User: The target is the bromodomain of the ankyrin repeat, bromo and BTB domain-containing protein DDB_G0293800 from Dictyostelium discoideum.

Target sequence: SMNEKNLTFCKGLINGMFKKKTSLAFQRPVDPLAEGIPDYFDVIKHPMDLGTIKGKLDNNGYSTIKDFAADVRLMFENALTYNADSSPVWKHAKTLLNAFDQKFLQN

Starting nanobody, numbered sequentially: QVQLQESGGGLVQPGGSLRLSCAASGFSFGRYLMYWVRQAPGEGREWVSVIDWSGGTAYYADSVKGRFTIARDNVKNTLYLLMDSLKSDDTAVYYCAAEIVHGPSEDDLIHWGQGTQVTVSS

Predicted complex (target, then binder):
């Protein structure tokens, strides 16, 4: 289970991401109708976003720090899968994922 | 056809205020992140502000924080920049831009307006 130190660390990572403008695309669940991408759920079977991850952290929804990291990686990997690699959202996902992995491996 | 047309620029004294508007047509405005970007003479483009598609979350460059306010009206398909406490350093052409959040193609990812001149001079 996740101890207080690890929970504080994970919350710090998520809150830090929310403060970056490059995270805007990830802050809420993708809404394919509202965003004009009706094929999104044909490509992405397991959606994830920062709002959902933060909600799970706030409600003790992660048994391990590994489960938390899996959701963070899923969120960014979905963006890397769906979007063209030349797009801003793809590049933001790549940068944020690399920064996350760097910080996460040092914990 | 996608169009973004800025208006509301002009000459203003230091300490003054302006309200820029960006009228959007030809695309589903509520599905886009909206940006203000400016370009001073002889300079590259400088990001100013961004607002999410709902209008609920906005970010600002440090140079304008506390003085500028970005807002959007998804009924009127219009983006705004309310500029207070203007300084000579704010002199620039101001552009609005629309960026689709998710898309499988590089084409149609971002649209730019024509720009409106803001001049802050005593």
């Amino acid at each position: 289970s996740m101890n207080e130190k690890n929970l504080t660390f994970c919350k710090g990572l998520i809150n830090g991401m929310f403060k970056k403008k490059t995270s805007l695309a990830f802050q809420r669940p993708v809404d394919p109708l509202a965003e004009g991408i009706p094929d999104y759920f044909d490509v992405i079977k397991h959606p994830m976003d920062l709002g959902t991850i933060k909600g799970k952290l706030d409600n003790n929804g992660y048994s391990t720090i590994k489960d938390f990291a899996a959701d963070v990686r899923l969120m960014f990997e979905n963006a890397l899968t769906y979007n063209a690699d030349s797009s801003p959202v793809w590049k933001h996902a790549k940068t944020l994922l690399n920064a996350f992995d760097q910080k996460f491996l040092q914990n | 056809q996608v169009q973004l047309q800025e208006s509301g620029g002009g000459l203003v004294q230091p300490g003054g205020s302006l309200r820029l508007s960006c009228a959007a047509s030809g695309f589903s405005f509520g599905r886009y992140l909206m940006y203000w970007v400016r370009q001073a003479p002889g300079e590259g483009r400088e990001w100013v502000s961004v607002i999410d598609w709902s209008g609920g979350t906005a970010y600002y460059a440090d140079s304008v924080k506390g003085r500028f306010t970005i807002a959007r009206d998804n009924v009127k398909n219009t983006l705004y920049l309310l500029m207070d406490s203007l300084k000579s350093d704010d002199t620039a052409v101001y552009y609005c831009a629309a960026e689709i959040v998710h898309g499988p193609s590089e084409d149609d990812l971002i649209h730019w307006g024509q720009g409106t001149q803001v001049t802050v001079s005593s």

Reply: All structures and effects on binding here are a model's predictions, with nothing measured in an assay.

User: The first round puts arginine in place of Ile100, in the binder's CDR3. What happens?

Reply: The nanobody is more likely to bind, by the model, and the edit is kept. Isoleucine only grazes the target's Glu35, whereas arginine hydrogen-bonds to the backbone of neighbouring Gly36. Binder Val101 also gains contact with target Val89. These gains apparently outweigh the contacts that binder His102 and Glu106 lose with target Tyr82 and Ser86, respectively.

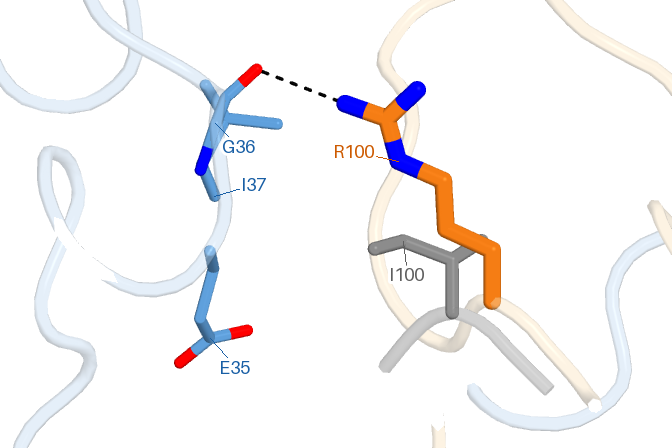
Arginine (orange) in place of Ile100 (gray), with target Glu35, Gly36 and Ile37 (blue). Each close-up shows one of several predicted models, with close polar atoms joined by dashes; the description keeps to bonds found in a majority of the models.

User: Building on that, what about isoleucine in place of Arg31, in CDR1?

Reply: Predicted binding is about the same, so Arg31 stays. Either side chain rests against the target's Glu35, suggesting that this contact does not need a positive charge.

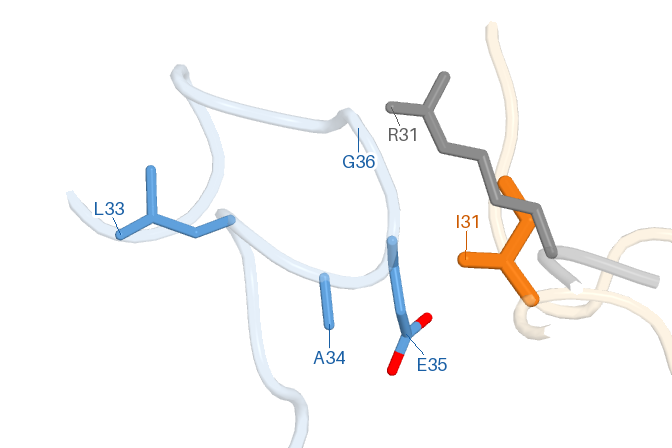
Isoleucine in place of Arg31, with target Leu33, Ala34, Glu35 and Gly36.

User: And tyrosine in place of Glu106, in CDR3?

Reply: It is expected neither to help nor to hurt, and is dropped. Glutamate merely brushes target Ala84, while tyrosine lies against target Ser87 and Pro88, with no evident benefit from the added contact.

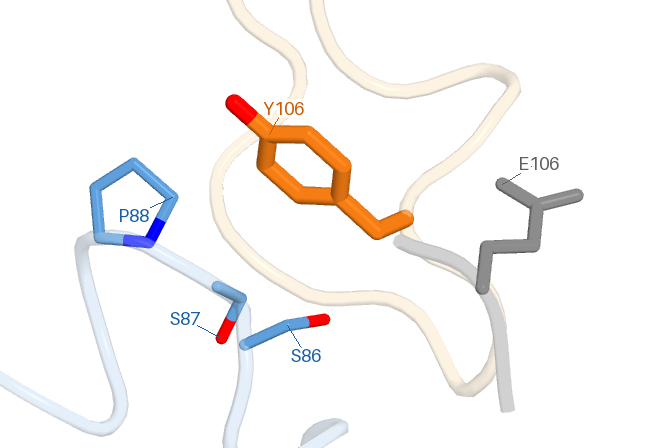
Tyrosine in place of Glu106, with target Ser86, Ser87 and Pro88.

User: What does aspartate in place of Tyr59 do in CDR2?

Reply: It is expected to hurt badly, so Tyr59 remains. The tyrosine lies along the target's Lys19, Lys20, Lys21 and Leu24, and hydrogen-bonds to its Gln27 and Phe18 backbone. With aspartate, the model cannot place the binder reliably. A negative charge might seem to suit the lysines, but probably cannot replace the ring's reach and broad surface.

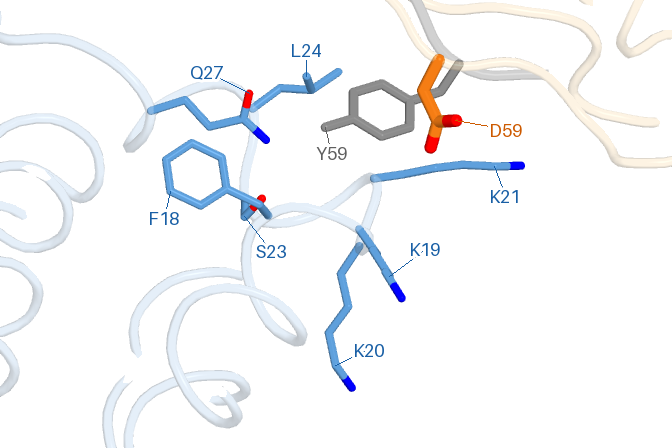
Aspartate in place of Tyr59, with target Phe18 through Lys21, Leu24 and Gln27.

User: How does arginine in place of His102, in CDR3, fare?

Reply: By the model, binding becomes more likely, making this the best design so far. Histidine hydrogen-bonds to target Glu35 and touches Ile37 and Val89. Arginine forms a salt bridge with that glutamate, fits against target Ala25, Val30 and Ile37, and hydrogen-bonds to the Ala25 backbone. Its long stem and charged tip seem to suit this partly hydrophobic, partly acidic site.

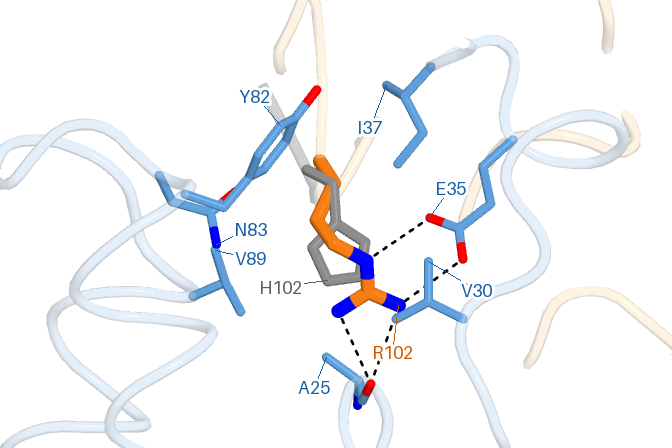
Arginine in place of His102, with target Ala25, Val30, Glu35, Ile37 and Val89.

User: What about histidine in place of Arg31?

Reply: The prediction hardly moves, and the edit is left out. Histidine touches target Glu35 and Gly36 just as arginine does. Elsewhere, the binder gains packing against Glu35 and loses some against target Lys19 and Lys21.

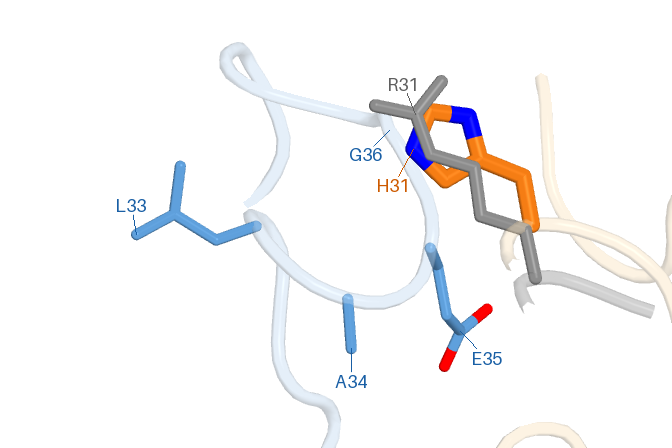
Histidine in place of Arg31, with target Leu33 through Gly36.

User: This round puts arginine in place of Pro104, in CDR3. What follows?

Reply: The edit is expected to help and is carried forward. Proline has no lasting contact, whereas arginine forms a salt bridge with target Asp39 and leans on Tyr82. Binder Gly103 gains a backbone hydrogen bond with target Ala84, and binder Glu106 meets target Ser86, though binder Arg100 loses a hydrogen bond to the target's Glu35 backbone. Reaching another acidic residue plausibly drives the gain.

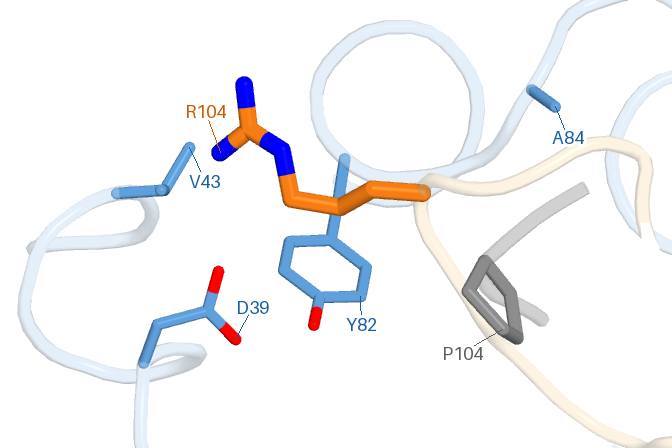
Arginine in place of Pro104, with the old binder laid onto the new pose beside target Asp39, Val43, Tyr82 and Ala84.

User: And serine in place of Asp52, in CDR2?

Reply: That design is less likely to bind, by the model, so Asp52 stays. Aspartate makes a salt bridge with target Arg28, while the short, neutral serine finds no stable partner. New contacts from binder Trp53 and Arg104 apparently fail to compensate.

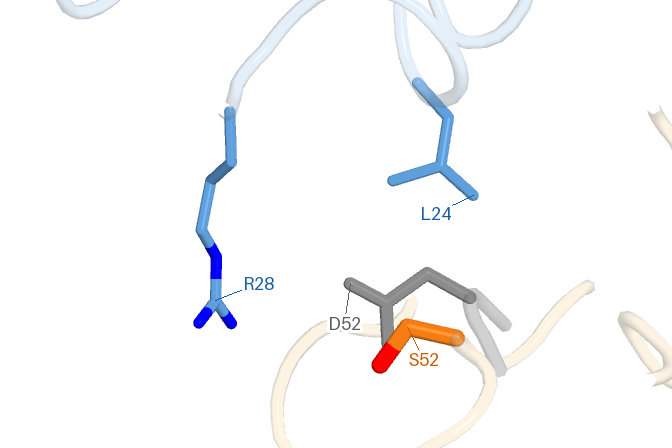
Serine in place of Asp52, with target Leu24 and Arg28.

User: What comes of isoleucine in place of Val50, also in CDR2?

Reply: It is expected to hurt and is set aside. Valine touches both Lys21 and Leu24 on the target, but isoleucine keeps only Leu24. The larger side chain may fit this spot less well.

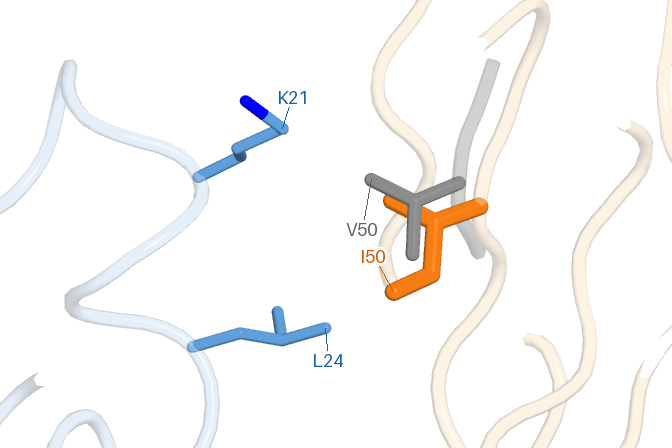
Isoleucine in place of Val50, with target Lys21 and Leu24.

User: How about phenylalanine in place of Arg102?

Reply: The model makes binding far less likely, so Arg102 is retained. The ring still contacts target Ala25, Val30, Glu35 and Ile37, but cannot form the Glu35 salt bridge or the hydrogen bond to the Ala25 backbone. Packing alone seems insufficient here.

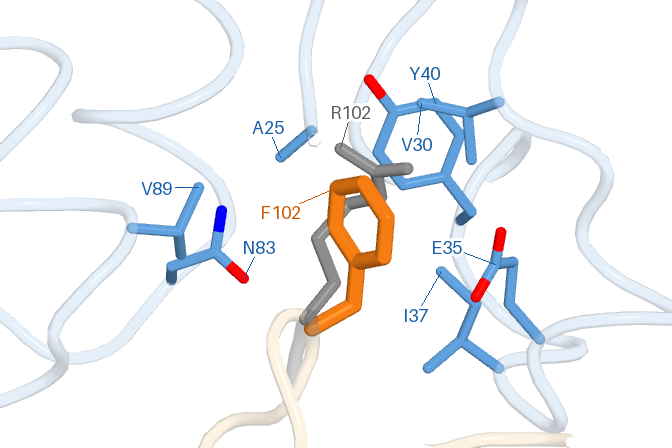
Phenylalanine in place of Arg102, with target Ala25, Val30, Glu35, Ile37 and Asn83.

User: What does lysine in place of Arg31 do?

Reply: This edit is expected to hurt and is not kept. Lysine preserves the charge and the contacts with target Glu35 and Gly36, and adds Ala34, while other binder residues gain contacts too. The contacts do not explain the decline.

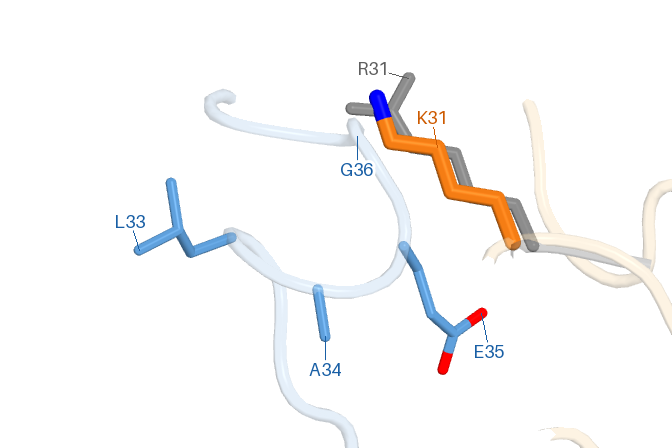
Lysine in place of Arg31, with target Leu33 through Gly36.

User: And arginine in place of the binder's Leu33, in CDR1?

Reply: The nanobody is much less likely to bind, by the model, so leucine stays. It makes a hydrophobic contact with target Leu24, whereas the arginine variant has no dependable predicted placement. A long, charged side chain is probably hard to accommodate there.

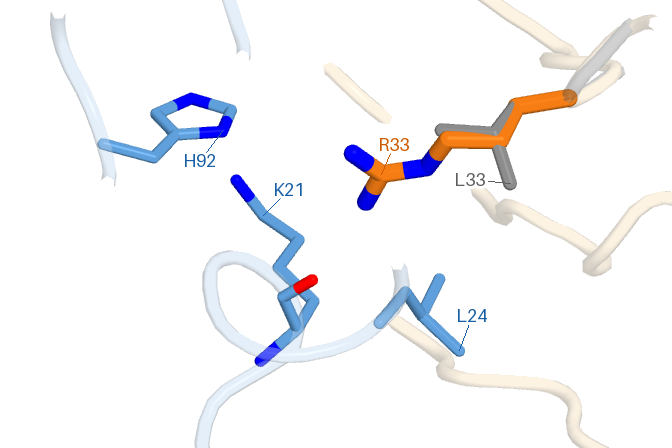
Arginine in place of binder Leu33, laid onto the earlier design's pose beside target Lys21, Leu24 and His92.

User: What happens with serine in place of Gly103, in CDR3?

Reply: It is expected to help, and joins the best design so far. Serine keeps glycine's backbone hydrogen bonds to target Asn83 and Ala84, and binder Arg100 regains its bond to the target's Glu35 backbone. Serine adds no contact itself, but being less flexible than glycine, it may steady the loop.

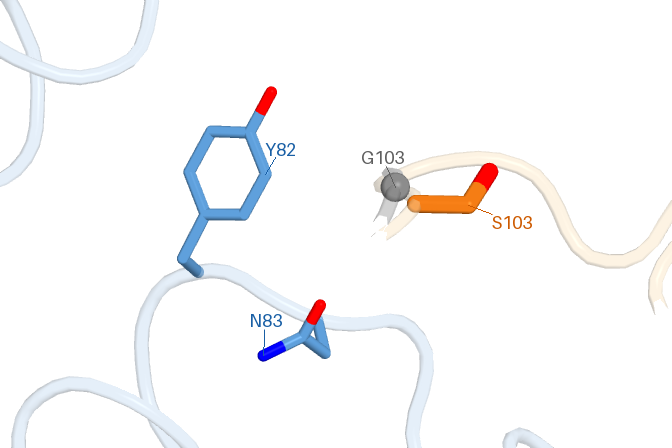
Serine in place of Gly103, with target Tyr82 and Asn83.

User: This round has aspartate in place of Ser54, in CDR2. How does it compare?

Reply: The design is about as likely to bind, by the model, and Ser54 remains. A hydrogen bond to target Arg28 becomes a salt bridge. Binder Asp52 already pairs with that arginine, so another negative charge may add little.

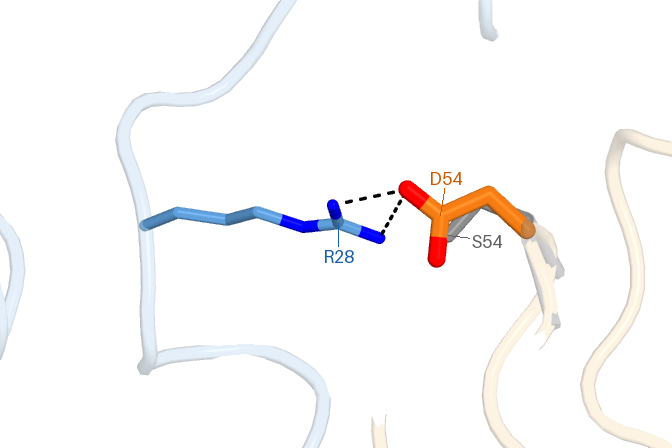
Aspartate in place of Ser54, with target Arg28.

User: What about threonine in place of Val101, in CDR3?

Reply: Binding is less likely, by the model, so valine is kept. Valine only skims target Ala25, Glu35 and Val89, while threonine settles against Ala25. These contacts offer no clear explanation, though partly burying a hydroxyl group could carry a cost.

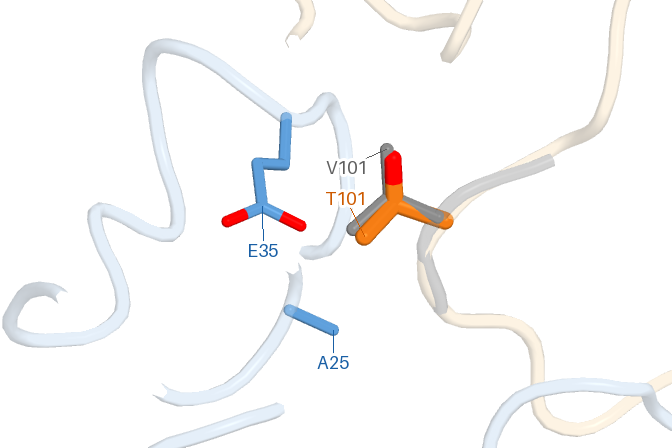
Threonine in place of Val101, with target Ala25 and Glu35.

User: And lysine in place of the binder's Leu33?

Reply: It is expected to hurt greatly and is discarded. Leucine rests on target Leu24, but with lysine the model finds no convincing arrangement of the complex. Together with the arginine result, this suggests that the spot tolerates long, positive side chains poorly.

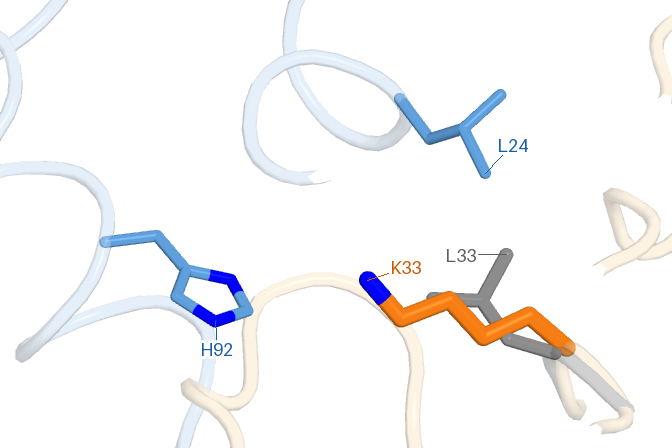
Lysine in place of binder Leu33, laid onto the earlier design's pose beside target Leu24 and His92.

User: How does leucine in place of Arg102 fare?

Reply: By the model, this variant is far less likely to bind, and arginine stays. Leucine touches target Val30, Glu35, Ile37 and Val89 but gives up the Glu35 salt bridge and the Ala25 hydrogen bond. Binder Ser54 also loses its bond to target Arg28. As with phenylalanine, the missing polar interactions are the likely cause.

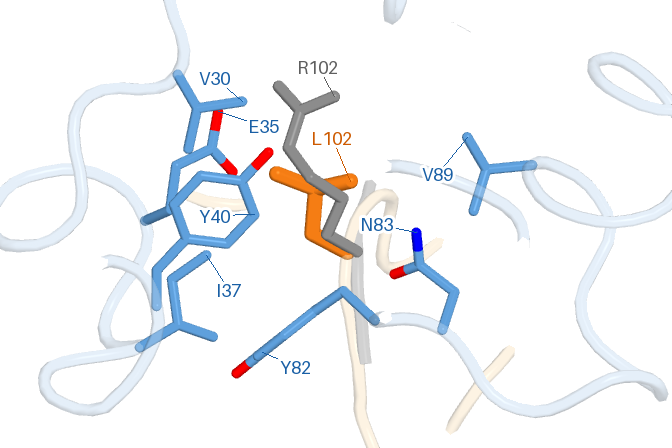
Leucine in place of Arg102, with target Val30, Glu35, Ile37 and Val89.

User: What does tyrosine in place of Ser105 do in CDR3?

Reply: No real change is expected, so Ser105 remains. Both residues make only glancing contact with target Ala84, and the larger ring finds nothing more to hold.

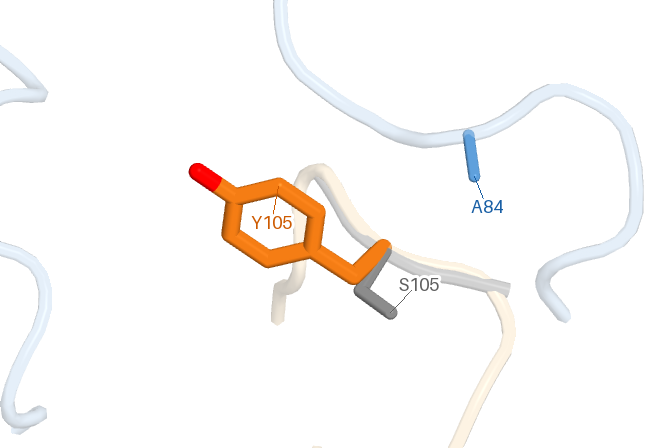
Tyrosine in place of Ser105, with target Ala84.

User: Which design is best overall?

Reply: It carries arginine in place of Ile100, His102 and Pro104, and serine in place of Gly103, all in CDR3. By the model, it is far more likely to bind than the starting nanobody, and its interface is predicted with confidence.

Final sequence: QVQLQESGGGLVQPGGSLRLSCAASGFSFGRYLMYWVRQAPGEGREWVSVIDWSGGTAYYADSVKGRFTIARDNVKNTLYLLMDSLKSDDTAVYYCAAERVRSRSEDDLIHWGQGTQVTVSS

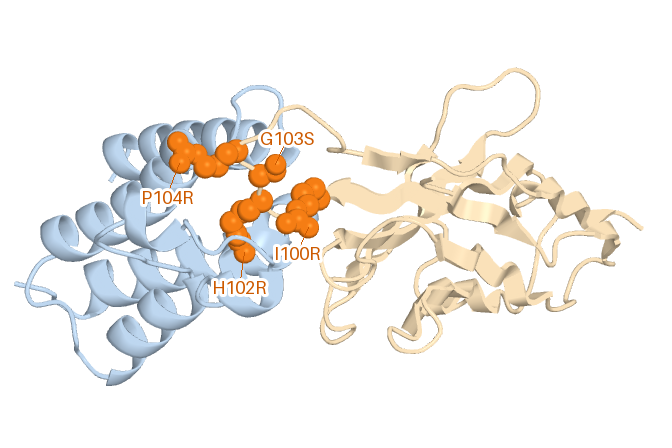
The final complex, with the target pale blue, the binder pale orange and the side chains that differ from the start as orange spheres.

User: What does this target want from a binder?

Reply: The predictions favor CDR3 arginines that reach the target's acidic side chains and backbone: Arg102 to Glu35 and Ala25, Arg104 to Asp39, and Arg100 to the backbone around Glu35. They prefer serine to glycine at binder position 103, where the backbone bonds to target Asn83 and Ala84.

They also favor keeping the binder's aromatic Tyr59 and hydrophobic Leu33 and Val50 around target Leu24, and its acidic Asp52 opposite target Arg28.

On the binder, they weigh most heavily against a positive charge at 33, aspartate at 59 and purely hydrophobic side chains at 102. Isoleucine at 50, serine at 52, threonine at 101 and lysine at 31 are also disfavored, so even conservative edits need care. Isoleucine or histidine at 31, aspartate at 54 and tyrosine at 105 or 106 are tolerated but bring no predicted gain.